# Mutational analysis of a minibinder against a Nudix hydrolase domain-containing protein

The target was a Nudix hydrolase domain-containing protein from Actinomycetes.

Target sequence: MKRIAGRVILLHDDSVLLMRGGDPARPEAGEWLFTIGGGCEPGETTAEAARREAFEEAGVRLSVDLGPVVLRREIEFPFNGDVLEQSEEYYLCRVTDTSIDSSGWTDLERASISGVAWWPLDELRATTLPVFPDGLVALVDAALAAG

Starting binder sequence: DESVEEVLKEMIEEFKKKGIDFEFESTREFLKRREEGDIEPAARFLIMLAVLLFKSGLEDLLERFLKLFNDPELLEEVKERASQ

The two are predicted to dock like this:
């Protein structure tokens, strides 16, 4: 059964808020950077999931109106002993408060996520860590140039 | 509109080559909002797409996309923003 996920690209100045983590079942695969977000609960829209996950994962409070979906992905990837098939909808939001609170993480998140941080775009270009979704750097670069 | 459809379909195909699968219906909705005079949120998203086309070297497609806005000065604004 395909999982439905809501994700949000959070921007402040020249930076994007990303999580860093890996697969607890495959520690040899290393870590990667990815956006705030996660699977929808029953009856939840992807916007509602993105808002809920932003608070749970980083303590970020977003408005109820995230604007329209800006990006979709259909992906299949191994995680925590399973293969996840996931349909993802992404929102893009600018924020003014850069405070991060990770105290709301679930046990799985604590096992799989090593950090959440604001990444300046130049550091994101320079990193050797995989960054998801593909094309994120180009999209963020264009979004910052658009204002 | 068929011309909007043609431009957006080609943009989706080109951006997928670069790993970006952008949302077709959201872009169509933003174009509609701009035609109706709802400028600020739609303008940012549409400018973002235009900058992305420019930085990707897709200038023929960019010109076709900008014709949908019927704004002859927009190309120079895109170039200025993309250069910052």
């Amino acid at each position: 059964m395909k999982r439905i996920a809501g994700r949000v690209i959070l921007l402040h100045d020249d930076s994007v808020l990303l999580m860093r983590g890996g697969d607890p079942a495959r520690p040899e695969a290393g870590e990667w950077l990815f956006t705030i977000g996660g699977g929808c609960e029953p009856g939840e829209t992807t916007a509602e999931a993105a808002r809920r996950e932003a608070f749970e994962e980083a303590g970020v409070r977003l408005s109820v109106d995230l604007g329209p979906v800006v990006l979709r992905r259909e992906i299949e990837f191994p995680f925590n002993g399973d293969v996840l098939e996931q349909s993802e909808e992404y929102y893009l939001c600018r924020v003014t408060d850069t405070s991060i609170d990770s105290s709301g993480w679930t046990d799985l998140e604590r096992a799989s996520i090593s950090g959440v941080a604001w990444w300046p775009l130049d550091e994101l270009r320079a990193t050797t860590l995989p960054v998801f979704p593909d094309g994120l750097v180009a999209l963020v670069d264009a979004a910052l140039a658009a204002g | 509109d068929e011309s909007v459809e043609e431009v957006l379909k080609e943009m989706i195909e080109e951006f997928k080559k670069k790993g970006i699968d952008f949302e077709f219906e959201s872009t169509r909705e933003f174009l509609k909002r701009r035609e109706e005079g709802d400028i600020e949120p739609a303008a940012r998203f549409l400018i973002m797409l235009a900058v992305l086309l420019f930085k990707s070297g897709l200038e023929d497609l960019l010109e076709r996309f900008l014709k949908l806005f019927n704004d002859p000065e927009l190309l120079e604004e895109v170039k200025e923003r993309a250069s910052q």

All structures and binding effects described here were predicted by computation, and none was measured.

## Trial 1: R44→A

R44, in binder helix 3, hydrogen-bonded to the backbone of target G147 but lay near the like-charged target R94. Predicted affinity was lower with R44→A. Alanine made no lasting contact, and binder R81 lost its hydrogen bond to target A145. These losses probably outweighed any relief of charge repulsion, and the starting design remained the parent sequence.

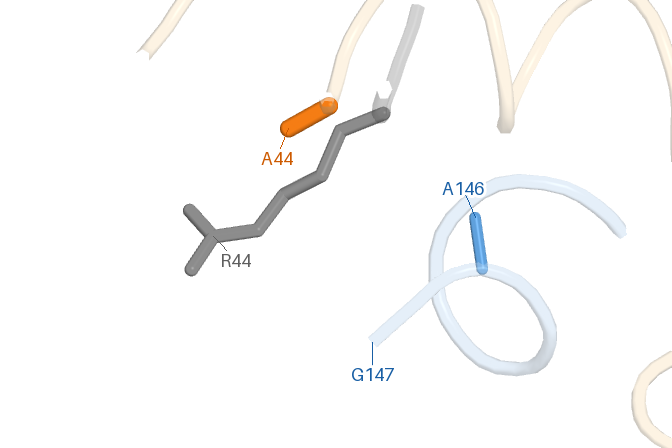
R44→A beside target A146 and G147, with the old side chain in gray, the new one in orange and target residues in blue. Only one of the repeated predictions is pictured each time, with dashes for its possible hydrogen bonds; the description keeps to bonds found in a majority of the models.

## Trial 2: D21→E

D21→E lengthened a binder loop residue that shared a backbone-to-backbone hydrogen bond with target R72. The mutation was predicted to be harmless, but offered no gain and was not kept. The bond persisted, as would be expected of an interaction that does not involve the side chain.

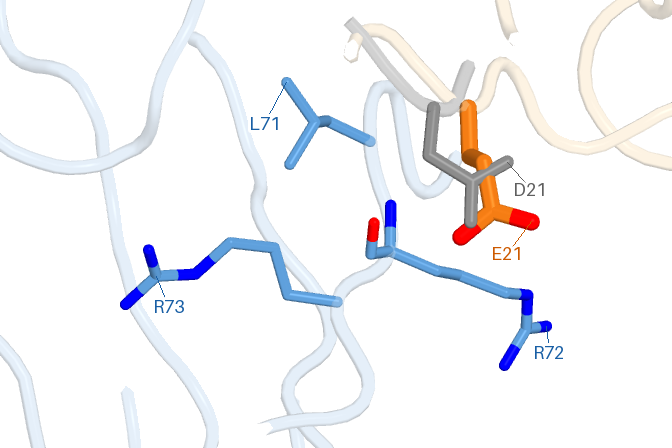
D21→E with target L71, R72 and R73.

## Trial 3: F45→V

F45→V removed an aromatic ring in binder helix 3 that rested against target V70. The modelled interface deteriorated, and the mutation was discarded. Valine touched target P68 and V70, but the binder loop's contacts shifted: D21 lost its hydrogen bond to target R72, and I20 left target G135. The smaller side chain may have changed how the binder was seated.

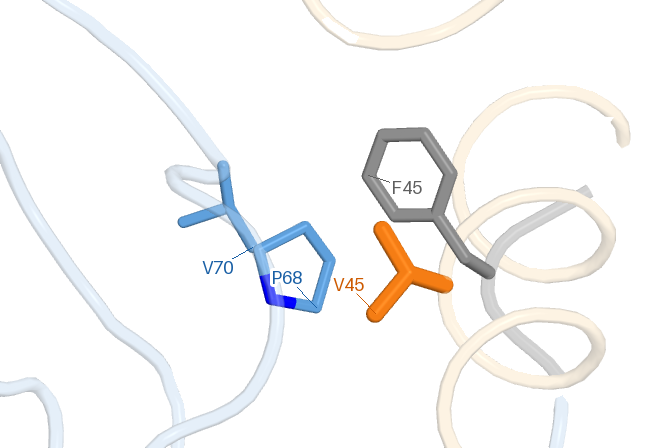
F45→V with target P68 and V70.

## Trial 4: L52→I

Binder L52, in helix 3, lay against A138 and A142 of a target helix. L52→I was expected to hurt binding and was not adopted. Isoleucine kept target A142 but exchanged A138 for L139, while binder R81 lost its hydrogen bond to target A145. Branching closer to the backbone probably suited the fit between the helices less well.

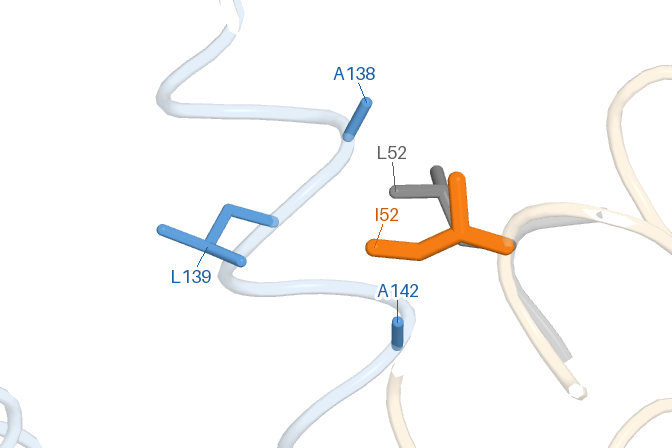
L52→I with target A138, L139 and A142.

## Trial 5: R81→G

R81, in binder helix 5, lay across target A145 and A146 and hydrogen-bonded to their backbones. With R81→G, predicted affinity was far lower, so arginine stayed. Glycine only grazed target A145. Exposed carbonyls at the end of a helix suit a positively charged hydrogen-bond donor, which glycine could not supply, and its flexibility may also have loosened the binder helix.

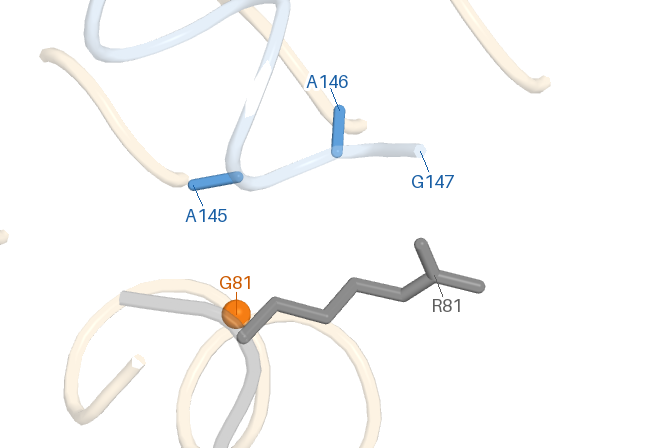
R81→G with target A145, A146 and G147.

## Trial 6: G19→Q, F22→I, I47→Y and R81→I

G19→Q and F22→I altered binder loop residues that only brushed the target, the former at D134 and G135 and the latter at V70 and L71. I47→Y changed a contact with target A146, and R81→I removed the donor to the target A145 and A146 backbones. The modelled interaction got weaker, and the set was dropped.

Q19 met target D134, I22 remained marginal, Y47 kept target A146, and I81 touched target A145 without hydrogen bonding. Loss of the arginine's bonds was a plausible cause, although it was not isolated.

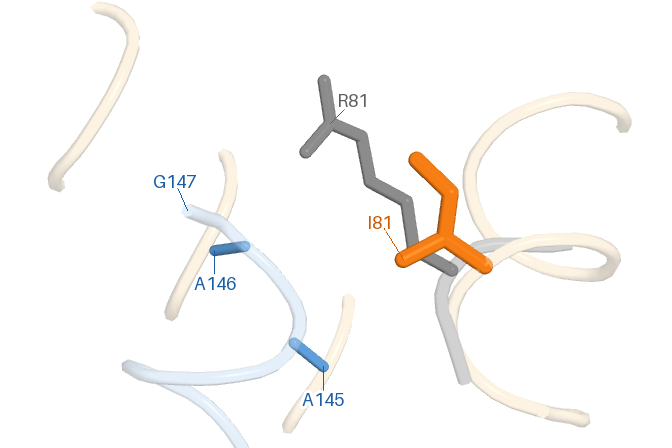
R81→I with target A145, A146 and G147.

## Trial 7: L52→W

L52→W placed a bulky ring where the binder's leucine met target A138 and A142. The modelled interface deteriorated sharply, and leucine was retained. No reliable binding arrangement emerged, so new contacts could not be assigned. Small alanines let helices approach closely, and tryptophan probably did not fit between them.

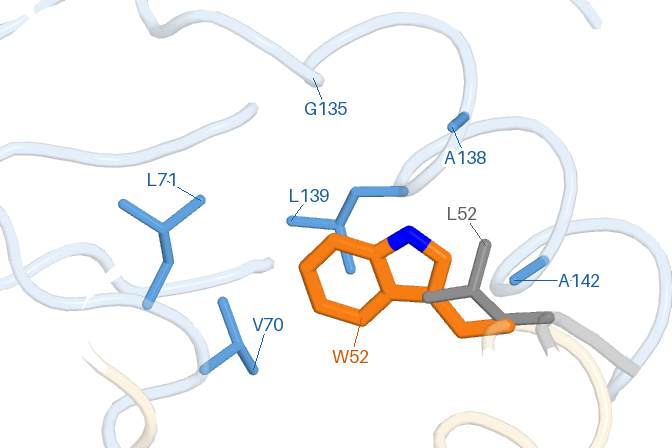
L52→W among target V70, L71, G135, A138, L139 and A142.

## Trial 8: F45→A, V51→T, L52→F and R81→Y

In binder helix 3, F45→A shortened the residue on target V70, V51→T added polarity against target A142 and A145, and L52→F enlarged the residue on target A138 and A142. R81→Y replaced the arginine bonded to the end of that target helix. Together they were predicted to be very harmful, and none was kept.

The binder could not be placed with confidence. Other substitutions at positions 45, 52 and 81 had each been unfavorable alone, so several mutations may have contributed.

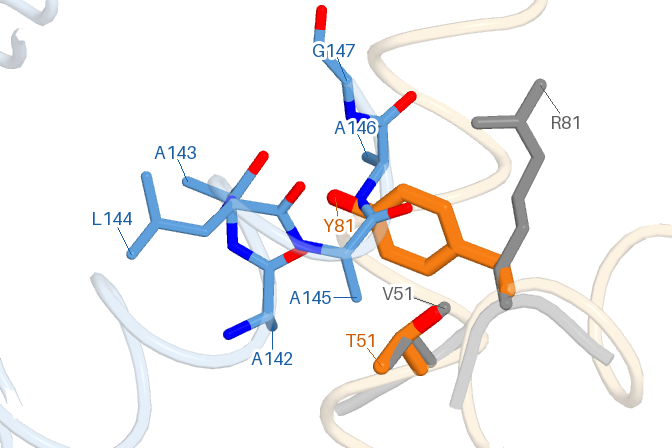
R81→Y and V51→T, laid onto the parent's pose, with target A142 to G147.

## Trial 9: F22→M, S26→G, E35→I and D38→G

F22→M changed a binder loop residue that grazed target V70 and L71, and S26→G removed a hydrogen bond from helix 2 to the target V69 backbone. E35→I, in helix 2, and D38→G, in the following loop, altered residues with no persistent target contact. Predicted affinity was higher, and this variant became the parent sequence.

M22 settled against target V70, G26 only skimmed target P68, and I35 and G38 still made no lasting contact. Binder D21 gained packing and a salt bridge with target R72, while binder E23 lost its bridge to that residue. Binder F30 reached target G67, and F45 left target V70. Flexible methionine and small glycine may have allowed a closer fit, but no single mutation could be credited.

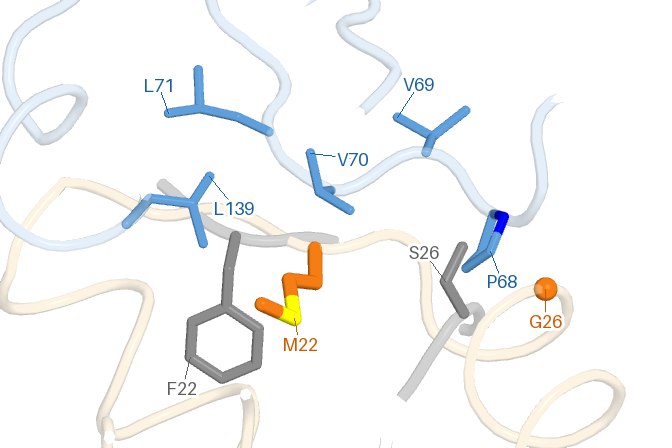
F22→M and S26→G with target P68, V69, V70, L71 and L139.

## Trial 10: D21→E

D21→E was tested in the new parent sequence, where binder D21 engaged target R72 through a salt bridge, packing and a backbone hydrogen bond. The modelled interaction got weaker, and aspartate stayed.

Glutamate preserved those interactions, but binder M22 lost target V70, F30 lost target G67, and a salt bridge between binder R33 and target D65 disappeared. With this side chain now paired to R72, extra length may have displaced its neighbors, which would explain the difference from trial 2.

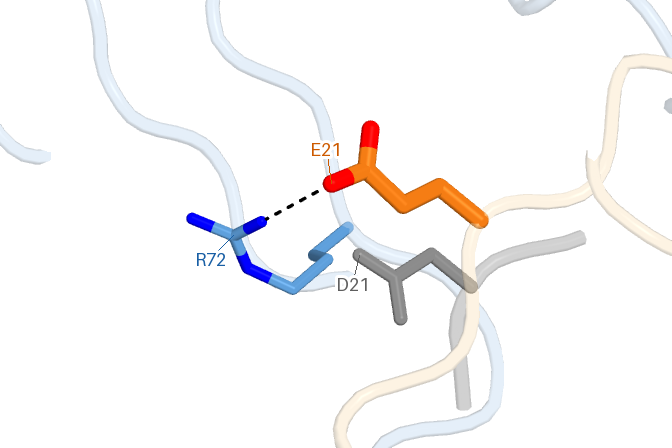
D21→E with target R72.

## Trial 11: I20→V

I20→V trimmed a binder loop residue that sat against target G135 and L139. Predicted affinity was essentially unchanged, and the parent sequence was retained. Valine reached the same residues, suggesting that isoleucine's extra carbon contributed little.

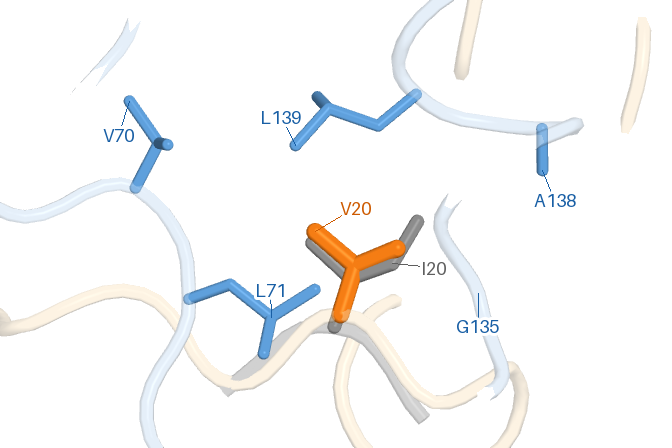
I20→V among target V70, L71, G135, A138 and L139.

## Trial 12: R81→K

R81→K conserved the charge of the binder residue that covered target A145 and A146 and bonded to their backbones. It was predicted to be harmless, though it was not carried forward. Lysine kept the packing without the hydrogen bonds. A long, positive side chain may therefore have mattered more than those particular bonds, consistent with trials 5 and 6.

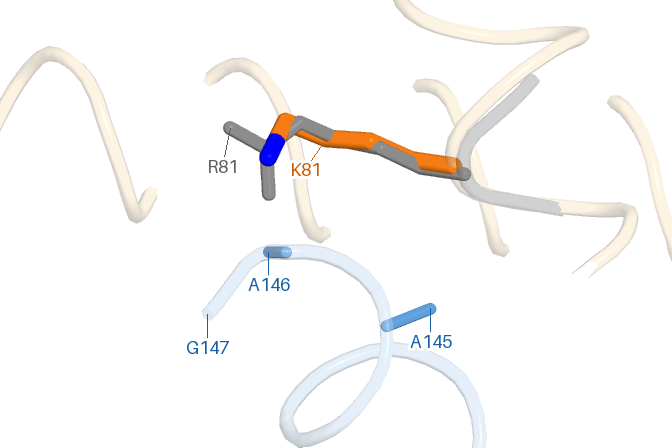
R81→K with target A145, A146 and G147.

## Trial 13: G19→A, I20→M, I47→L and K55→V

In the binder loop, G19→A changed a residue grazing target L71 and D134, and I20→M one resting on target G135 and L139. In helix 3, I47→L reshaped the contact with target A146, and K55→V removed the salt-bridge partner of target D141. The modelled interaction got much weaker, and the set was rejected.

The binder's placement was too uncertain to assign contacts. Valine could not replace the charge pairing, but the other mutations may also have contributed.

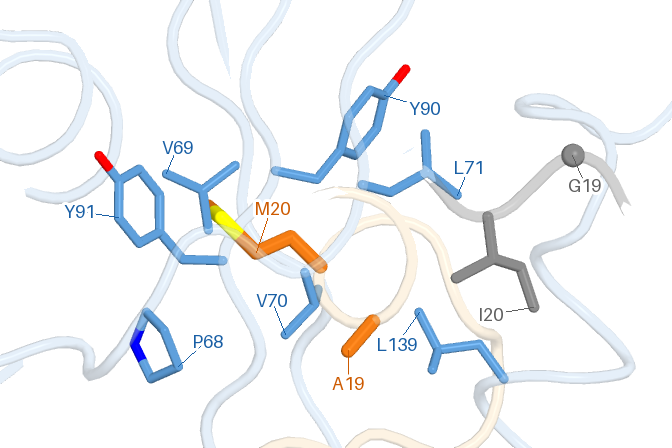
I20→M and G19→A, laid onto the parent's pose, with target P68 to L71, Y90, Y91 and L139.

## Trial 14: G26→F, T27→V, L52→I and R81→S

G26→F and T27→V altered binder helix 2 residues that lightly touched target P68, with T27 also near target V69. L52→I changed the contact with target A138 and A142, and R81→S shortened the residue bonded to target A145 and A146. The combination was expected to hurt binding severely and was discarded.

No dependable model of the complex resulted. L52→I had been unfavorable alone, serine lacked arginine's reach and charge, and phenylalanine may have crowded target P68.

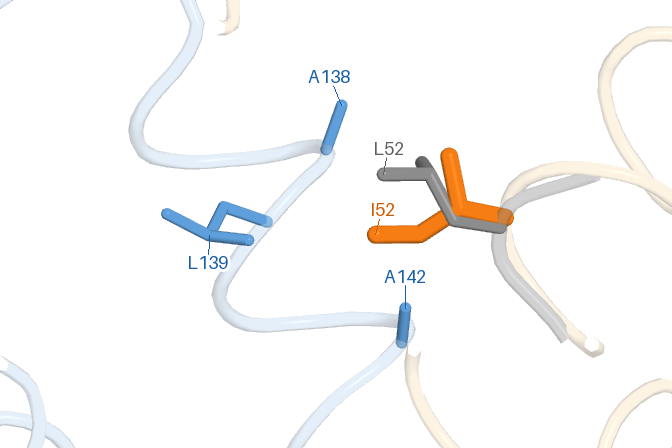
L52→I, laid onto the parent's pose, with target A138, L139 and A142.

## Trial 15: D21→E, A43→K, V51→I and R81→K

D21→E lengthened the binder's partner for target R72, and A43→K added charge at a helix 3 site without lasting target contact. V51→I enlarged the residue on target A142 and A145, and R81→K replaced the one bonded to target A145 and A146. Predicted affinity was far lower, and the parent sequence stood.

E21 kept only its backbone bond to target R72, K43 remained unengaged, I51 additionally reached target A146, and K81 held A146 alone. Binder F30 and R33 lost target G67 and D65, respectively. These losses echoed trial 10 and suggested a role for D21→E, but did not fully explain the size of the decline.

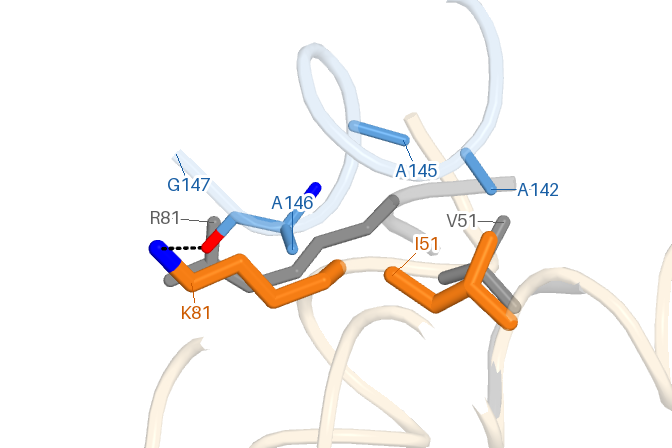
R81→K and V51→I with target A142, A145, A146 and G147.

## Trial 16: G19→E

G19→E added an acidic side chain where the binder loop only brushed target L71 and D134. The modelled interface improved, and the variant became the parent sequence. E19 lay against target D134 despite their like charges, while binder R44 lost its packing with target G147. The contacts did not readily explain the gain, though added surface contact or a less flexible loop may have outweighed the repulsion.

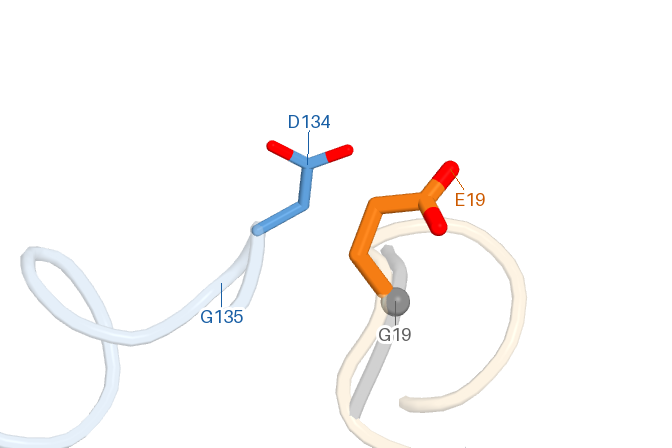
G19→E with target D134 and G135.

## Trial 17: E19→R, G26→A, M48→L and R81→G

E19→R reversed the binder's charge beside target D134, and G26→A added a methyl group near target P68. M48→L changed a helix 3 residue nestled among target L139, A142 and A143, while R81→G removed the side chain bonded to target A145 and A146. The set was predicted to be strongly harmful and was not adopted.

The bound arrangement could not be resolved reliably. R81→G alone had caused a large decline in trial 5 and may have sufficed here, leaving the other mutations' effects unknown.

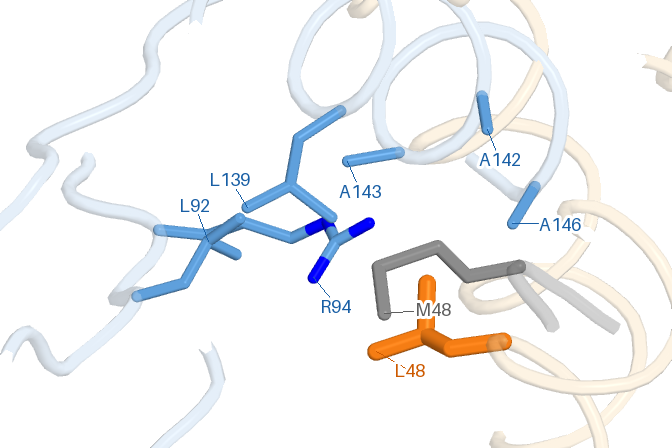
M48→L, laid onto the parent's pose, with target L92, R94, L139, A142, A143 and A146.

## The resulting design

The best design came from trial 16 and carried G19→E, F22→M, S26→G, E35→I and D38→G. Its predicted affinity was far higher than that of the starting binder, and its interface was modelled with confidence.

Final binder sequence: DESVEEVLKEMIEEFKKKEIDMEFEGTREFLKRRIEGGIEPAARFLIMLAVLLFKSGLEDLLERFLKLFNDPELLEEVKERASQ

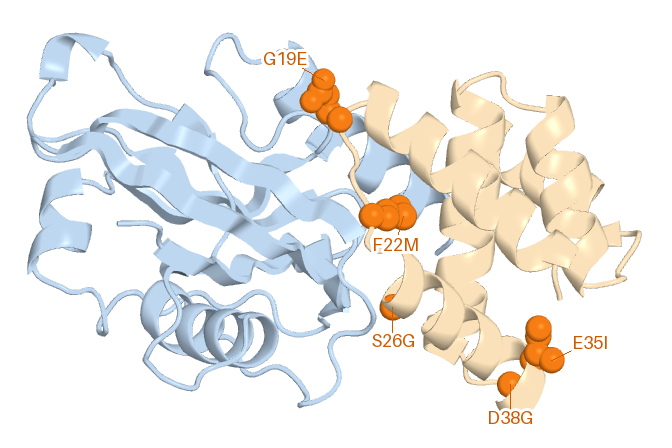
The final complex, with the target in pale blue, the binder in pale orange and side chains that differ from the start as orange spheres.

## What the predictions favored

Against the target's alanine-rich helix, from A138 to A146, the predictions favored a face of moderately sized hydrophobic residues: binder I47, M48, V51 and L52. Leucine at position 52 was preferred to both isoleucine and tryptophan. Binder K55 paired with target D141, and position 81 favored a long, positive side chain, arginine or lysine, at the helix end. Positions 47, 48, 51 and 55 were never varied alone, so their requirements remained less certain.

Along target D65 to R72, the favored binder set D21 against R72, M22 against V70, E23 against V69 and R72, F30 over G67 and P68, and R33 opposite D65. Nearby, binder position 20 accepted isoleucine or valine, and position 19 favored glutamate over glycine. M22 and G26 were supported only as part of a group.

The predictions argued against bulk or β-branching at binder position 52, against shrinking R44, F45 or R81 to small residues, and against lengthening D21 once it formed a salt bridge. A nearby like charge was not in itself a reason to replace a residue, since both E19 and R44 were favored over their small, neutral alternatives.